# Side-chain swaps in a nanobody against a Bdellovibrio protein

The target was a chemoreceptor zinc-binding domain-containing protein from Bdellovibrio.

Target sequence: MKTNDIVLAHAKYKLSLRNFVENGSELQVPDEDLLFWLRDNKRSLSHLPAFQHLEKEHEAFCNYVSAVLTLVDAGQRSQARELIKSEMFVLLSEEIVSSIAVLERAAK

Starting nanobody, numbered sequentially rather than by an antibody scheme: QVQLQESGGGLVQPGGSLRLSCAASGDIDSILAMGWYRQSPGKQRELVATILIVGGTDHVYSVKGRFTISRENAKNAWYLQMNSLKPEDTGVYYCHALPLGEPDSWGQGTQVTVSS

Folding the sequences together gives this model.
Amino acid sequence: MKTNDIVLAHAKYKLSLRNFVENGSELQVPDEDLLFWLRDNKRSLSHLPAFQHLEKEHEAFCNYVSAVLTLVDAGQRSQARELIKSEMFVLLSEEIVSSIAVLERAAK
Amino acid sequence: QVQLQESGGGLVQPGGSLRLSCAASGDIDSILAMGWYRQSPGKQRELVATILIVGGTDHVYSVKGRFTISRENAKNAWYLQMNSLKPEDTGVYYCHALPLGEPDSWGQGTQVTVSS
């Protein structure tokens, strides 16, 4: 999977998460594409600081999403909505996209 | 509204330690998340550590193992313990809070400079 594809997959995941929190729709696309891409490329890219940084950013993002999902499961959709609308969530997601771009340049 | 004030920044040698403090006032009982971000010149603001309060339980994350976040029980203060500091840790550190039903609150920032 190319870097352009994983950025698109991340964007689709965020849309799915938003719909799940706001509308009660099923969360249908997990953020597994980035996870699998990181695992598949770790041997060849883990020496790059950009790859290491992306791994940590992805971990932080997943922890954040886990908190959102826990709130929804507990019936606290208002709080879950606040977490995904926060500037904190926006910044986490933008860090991932930025790190993918940096990594693409470094791996050339 | 929640108001935040950082303290504890300064100049430190590589390998040294600092403890940053954030004092919160206002509607602190409504806080769902609290944490620390940093910004180096020419870079975007990045997460350092956070506490998400979900179902009455703290979910603690730190991007670097050298950094530890902790809080007071009453949500009125939280801390970033920074150990084994490196020049790359230089930047402005902002405390952050997410109150229920309100936009994120940010402190004005405290400078941390790690220089040999």
């Amino acid at each position: 999977m190319k870097t352009n594809d994983i950025v698109l997959a991340h964007a689709k995941y965020k849309l799915s998460l938003r719909n799940f929190v706001e509308n009660g729709s099923e969360l249908q696309v997990p953020d597994e594409d980035l996870l699998f891409w990181l695992r598949d490329n770790k041997r060849s890219l883990s020496h790059l600081p950009a790859f290491q940084h992306l791994e940590k950013e992805h971990e932080a993002f997943c922890n954040y999403v886990s908190a959102v999902l826990t709130l929804v499961d507990a019936g606290q959709r208002s709080q879950a909505r606040e977490l995904i609308k926060s500037e904190m969530f926006v910044l986490l997601s933008e860090e991932i996209v930025s790190s993918i771009a940096v990594l693409e340049r470094a791996a050339k | 509204q929640v108001q935040l004030q950082e303290s504890g920044g300064g100049l430190v040698q590589p390998g040294g330690s600092l403890r940053l403090s954030c004092a919160a006032s206002g509607d602190i009982d409504s806080i769902l998340a609290m944490g620390w971000y940093r910004q180096s010149p020419g870079k975007q603001r990045e997460l350092v550590a956070t506490i998400l309060i979900v179902g009455g339980t703290d979910h603690v994350y730190s991007v670097k193992g050298r950094f530890t976040i902790s809080r007071e029980n009453a949500k009125n203060a939280w801390y970033l313990q920074m150990n084994s500091l490196k020049p790359e840790d230089t930047g402005v550190y902002y405390c952050h809070a997410l109150p229920l039903g309100e936009p994120d609150s940010w402190g004005q920032g405290t400078q941390v400079t790690v220089s040999s």

All structures and outcomes here were computational predictions, untested in the laboratory.

## L52I+V54S+L98Q+D104N

In the binder's CDR2, L52 touched target Y64, A67 and M88, while V54 met target A67, T70 and L71. In CDR3, L98 rested on target L83 and S86, and D104 hydrogen-bonded to the target backbone at E87 and M88.

This variant ranked far worse than the start, with no reliable pose. Polar replacements may have weakened hydrophobic packing, but no swap could be singled out.

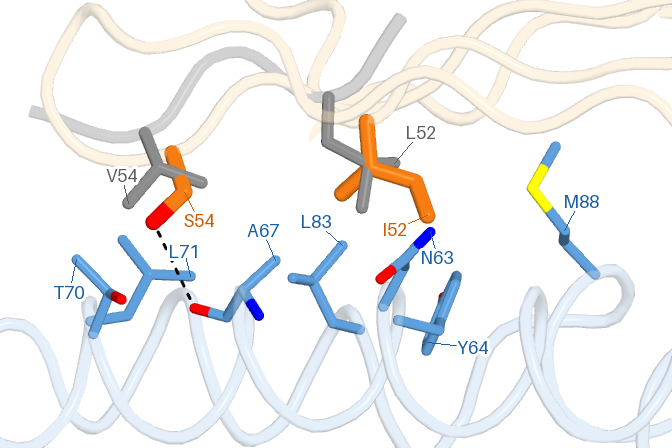
L52I and V54S near target Y64, A67, T70 and L71, with old side chains gray, new ones orange and target residues blue. In every panel, a dashed line is a polar contact in that particular model; only those that persist from model to model count as bonds in the text.

## T50F

Binder T50, in CDR2, lay against target M88.

The swap was expected to enhance affinity greatly, and this variant became the current lead. Phenylalanine kept M88 and also reached target A60 and Y64. Its ring probably filled a hydrophobic space between helices that threonine was too small to span.

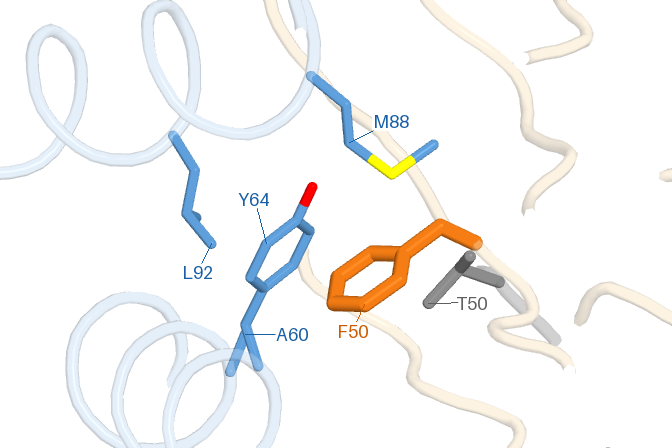
T50F with target A60, Y64, M88 and L92.

## L32Q+A33F+G35Y+L52F

In the binder's CDR1, L32 touched target Q79 and E82, A33 contacted target M88, and G35 grazed it. Binder L52 leaned on target Y64.

The combination was predicted to be severely damaging. No dependable pose emerged, perhaps because the added rings crowded the space around M88.

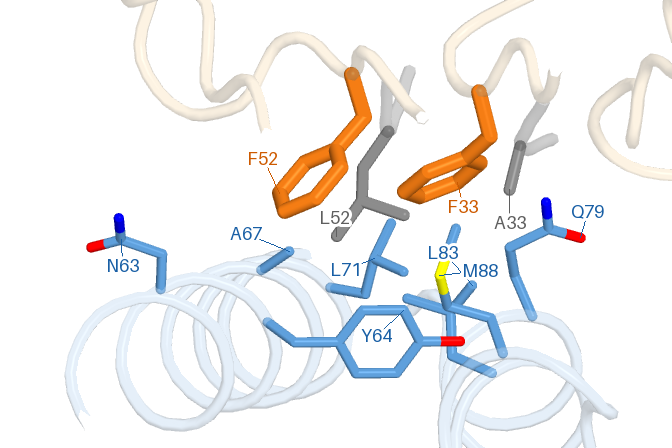
L52F and A33F near target Y64, A67, L83 and M88.

## G35Q

Here binder G35, at the edge of target M88, changed alone.

The result was a far poorer predicted binder, lacking a credible pose. There may have been little room for a long side chain, either at the interface or within the nanobody's fold.

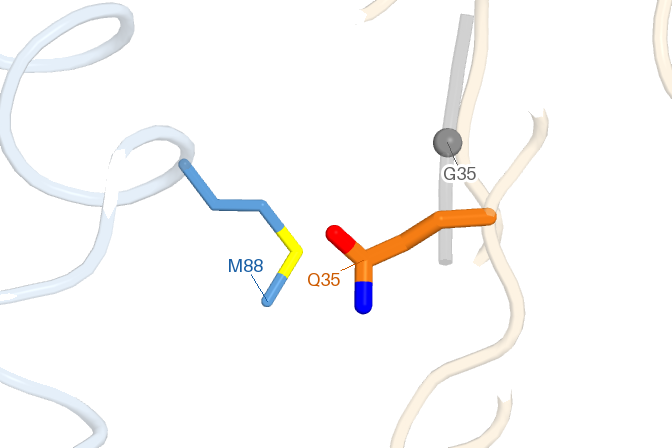
G35Q beside target M88.

## D104E

Binder D104 hydrogen-bonded to the backbone of target E87, close to that residue's own negative charge.

Lengthening the acid was expected to reduce affinity sharply. Glutamate kept both the bond and the like-charge pairing and added target S86, while binder L32 lost target E82 and binder V63 lost target E57. These modest changes did not explain so large a drop.

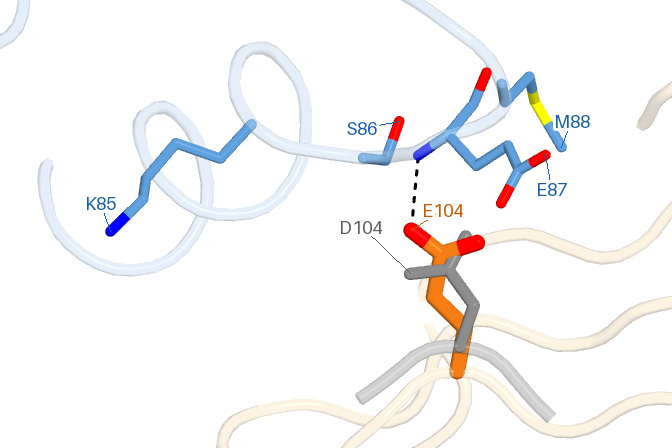
D104E with target S86, E87 and M88.

## L32M

Binder L32 sat against target Q79 and E82.

Methionine was predicted to be tolerated, and the current lead stayed. It additionally reached target L83, but binder Y37 and L47 lost target M88 and binder V54 lost target A67, possibly cancelling any benefit.

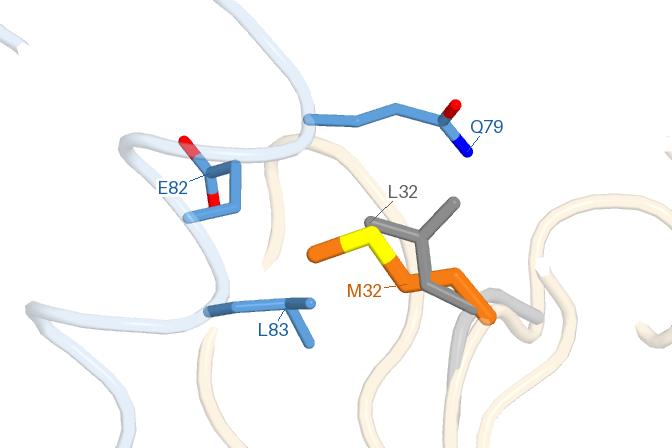
L32M with target Q79, E82 and L83.

## L32A+M34I+G55L+D104Y

Besides binder L32 on target Q79 and E82, this variant changed M34, which skimmed target M88; G55 in CDR2, which had no lasting partner; and D104, beside target E87.

It ranked better, and all four swaps entered the current lead. L55 reached target A74, I34 still skimmed M88, and A32 and Y104 made no steady contact. Binder F50 also gained target L92. Extra packing and removal of an acid near E87 were plausible reasons, though neither was isolated.

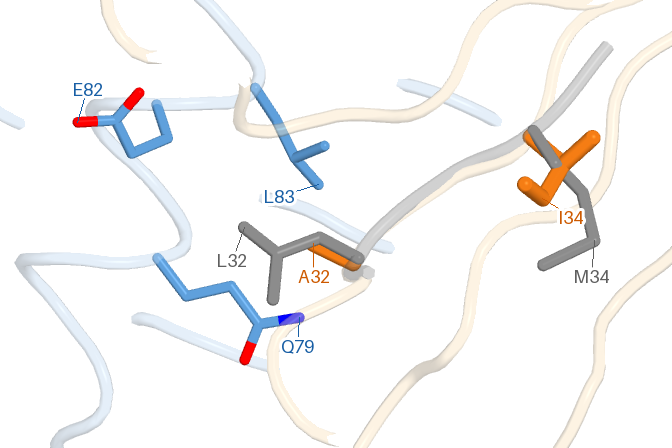
L32A and M34I, shown with target Q79, E82 and L83.

## F50T+P99T+E102R+P103D

Binder F50 now spanned target A60, Y64, M88 and L92. In CDR3, P99 brushed target E82, while E102 and P103 had no regular partners.

A large loss of affinity was predicted, and no pose was trustworthy. Undoing T50F was the likely culprit, although replacing the prolines could also have loosened the loop.

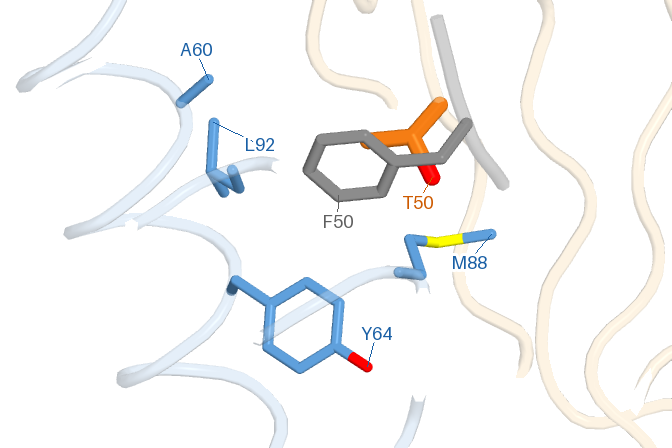
F50T with target A60, Y64, M88 and L92.

## A32L

Binder A32 had no persistent contact with the target.

Restoring leucine left the ranking about level, so alanine stayed. Leucine touched target Q79, E82 and L83, and the pose shifted, trading contacts elsewhere. Packing at this position seemed dispensable.

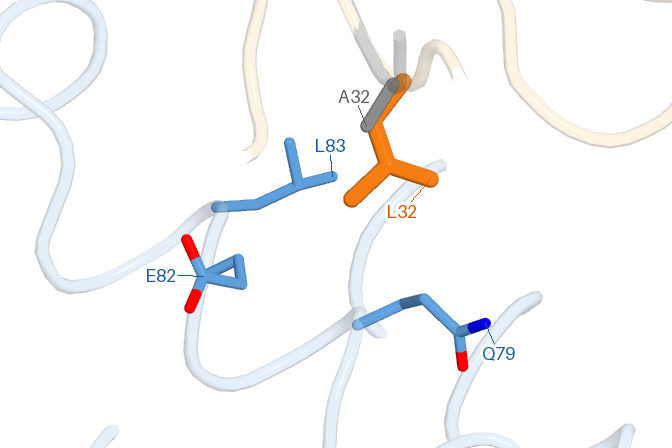
A32L with target Q79, E82 and L83.

## A32E+F50Y+V54L+L55P

Binder A32 was largely free, and F50 occupied the patch around target Y64 and M88. Binder V54 covered target A67, T70 and L71, with L55 on target A74.

This was a much poorer predicted binder. Y50 hydrogen-bonded to target N63 and the backbone of A60 and Y64, but lost L92. E32 touched target Q79, L54 lost T70, and P55 lost A74. The new polar bonds apparently could not offset the other changes.

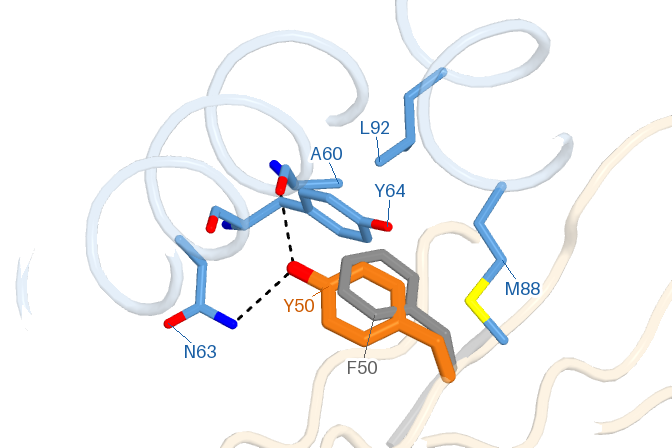
F50Y with target A60, N63, Y64, M88 and L92.

## F50L+L52I

Binder F50 and L52 shared target Y64, with F50 also touching target A60, M88 and L92.

The pair ranked far worse. I52 added target A67, but L50 retained only Y64, and binder L47 lost M88 and L92. Leucine was probably too small to replace the ring, though L52I may have contributed.

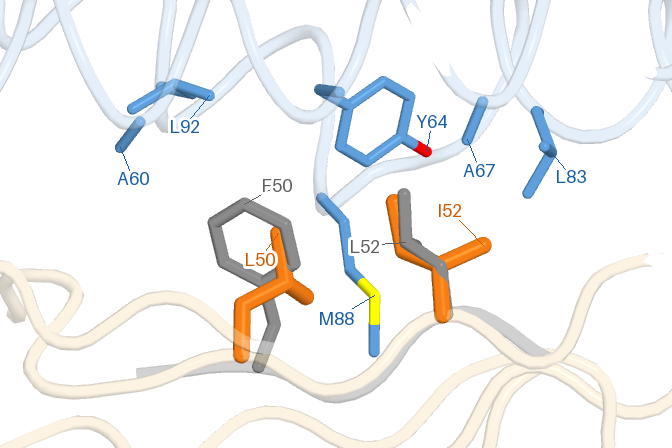
F50L and L52I with target A60, Y64, A67, M88 and L92.

## F50T+L55Y+L98F+P99E

Along with binder F50 in its hydrophobic patch, these swaps replaced L55 on target A74, L98 on target S86 and M88, and P99 at the fringe of target E82.

They were predicted to be highly damaging, leaving no convincing pose. Losing F50 was again a suspect, as was placing an acid near E82.

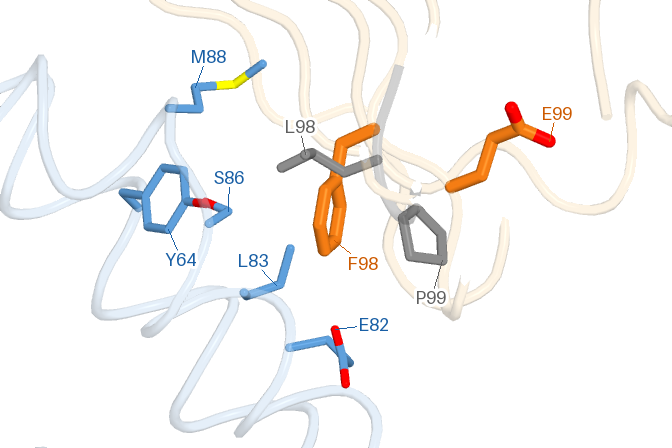
L98F and P99E near target E82, L83, S86 and M88.

## T57I

Binder T57, in CDR2, made no sustained target contact.

Predicted affinity was essentially unchanged, and threonine was kept. Isoleucine found no partner either, so its extra hydrophobic surface presumably went unused.

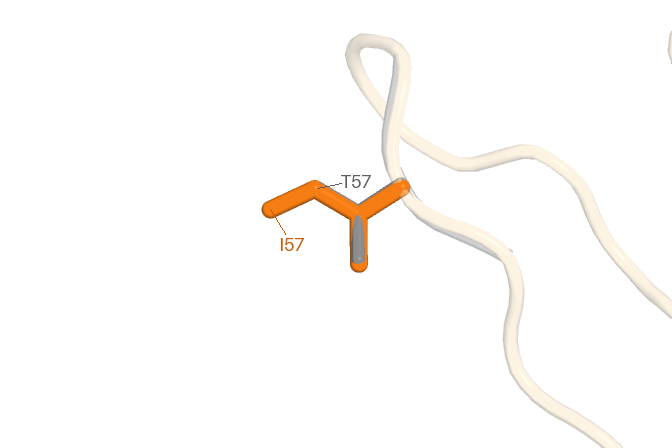
T57I, with no target residue close enough to be drawn.

## A33N+G35F+L52R+L98F

Binder A33 and L98 touched target M88, which G35 just grazed. L98 also met target S86, and binder L52 lay on target Y64.

The variant ranked far below the current lead and could not be placed with confidence. Enlarging G35 had been costly alone, and arginine probably suited the nonpolar surface near Y64 poorly.

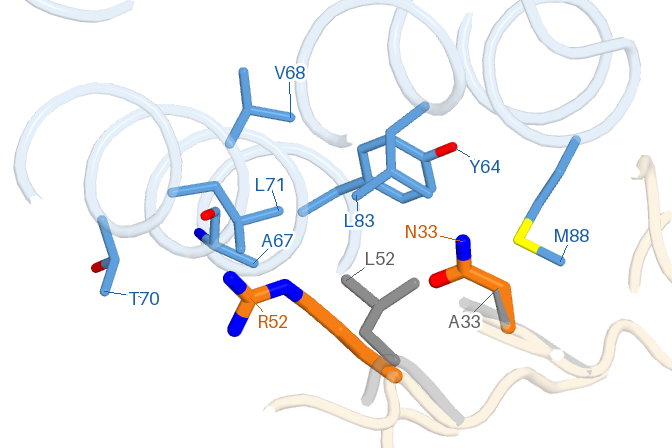
L52R and A33N, laid onto the earlier design's pose, near target Y64, A67, L71 and M88.

## I34M+L100D

Binder I34 made marginal contact with target M88, and L100, in CDR3, had no steady partner.

Together these swaps were predicted to be advantageous, and both joined the current lead. The restored M34 still only skimmed M88, D100 brushed target E82, and binder Y104 gained target E87. CDR3 may have settled differently, but the contacts gave no clear explanation.

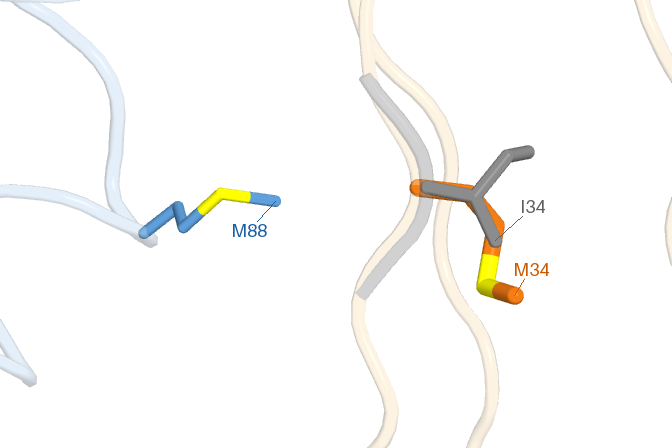
I34M beside target M88.

## Y104H

Binder Y104 now lay on target S86 and E87 and hydrogen-bonded to the E87 backbone.

Histidine was predicted to be tolerated, and the current lead kept tyrosine. H104 held no steady contact, suggesting that tyrosine's interactions contributed little.

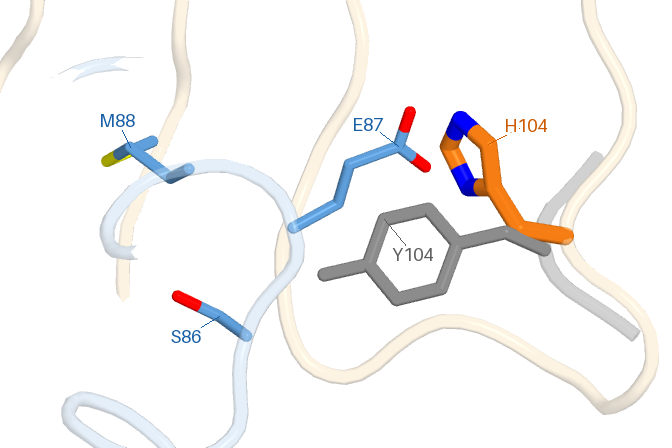
Y104H with target S86, E87 and M88.

## The overall best design

The best design carried L32A+T50F+G55L+L100D+D104Y. It ranked far better than the start, and its interface was modelled with confidence.

Final sequence: QVQLQESGGGLVQPGGSLRLSCAASGDIDSIAAMGWYRQSPGKQRELVAFILIVLGTDHVYSVKGRFTISRENAKNAWYLQMNSLKPEDTGVYYCHALPDGEPYSWGQGTQVTVSS

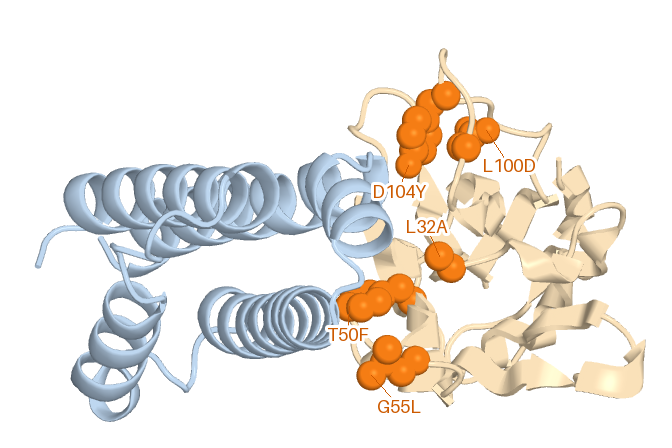
The final complex, with the target pale blue, the binder pale orange and side chains that differ from the start as orange spheres.

## What this target wants from a binder

Above all, the predictions favored phenylalanine at binder position 50, bridging target A60, Y64, M88 and L92. Threonine was much poorer, as were combinations containing leucine or tyrosine there.

Around that ring, the favored design used nonpolar side chains: binder A33, L47 and L98 on target M88, and binder L52, V54 and L55 along the target helix from Y64 to A74. At the rim, binder K64 formed salt bridges with target E57 and E95. These supporting roles rested on modelled contacts rather than single swaps.

Binder position 32 accepted alanine, leucine or methionine, and position 57 accepted threonine or isoleucine. At binder position 104, beside target E87, the predictions allowed tyrosine or histidine and strongly disfavored glutamate. They also argued against replacing binder G35 with a large residue, or adding contacts elsewhere at the expense of the hydrophobic packing around target Y64 and M88.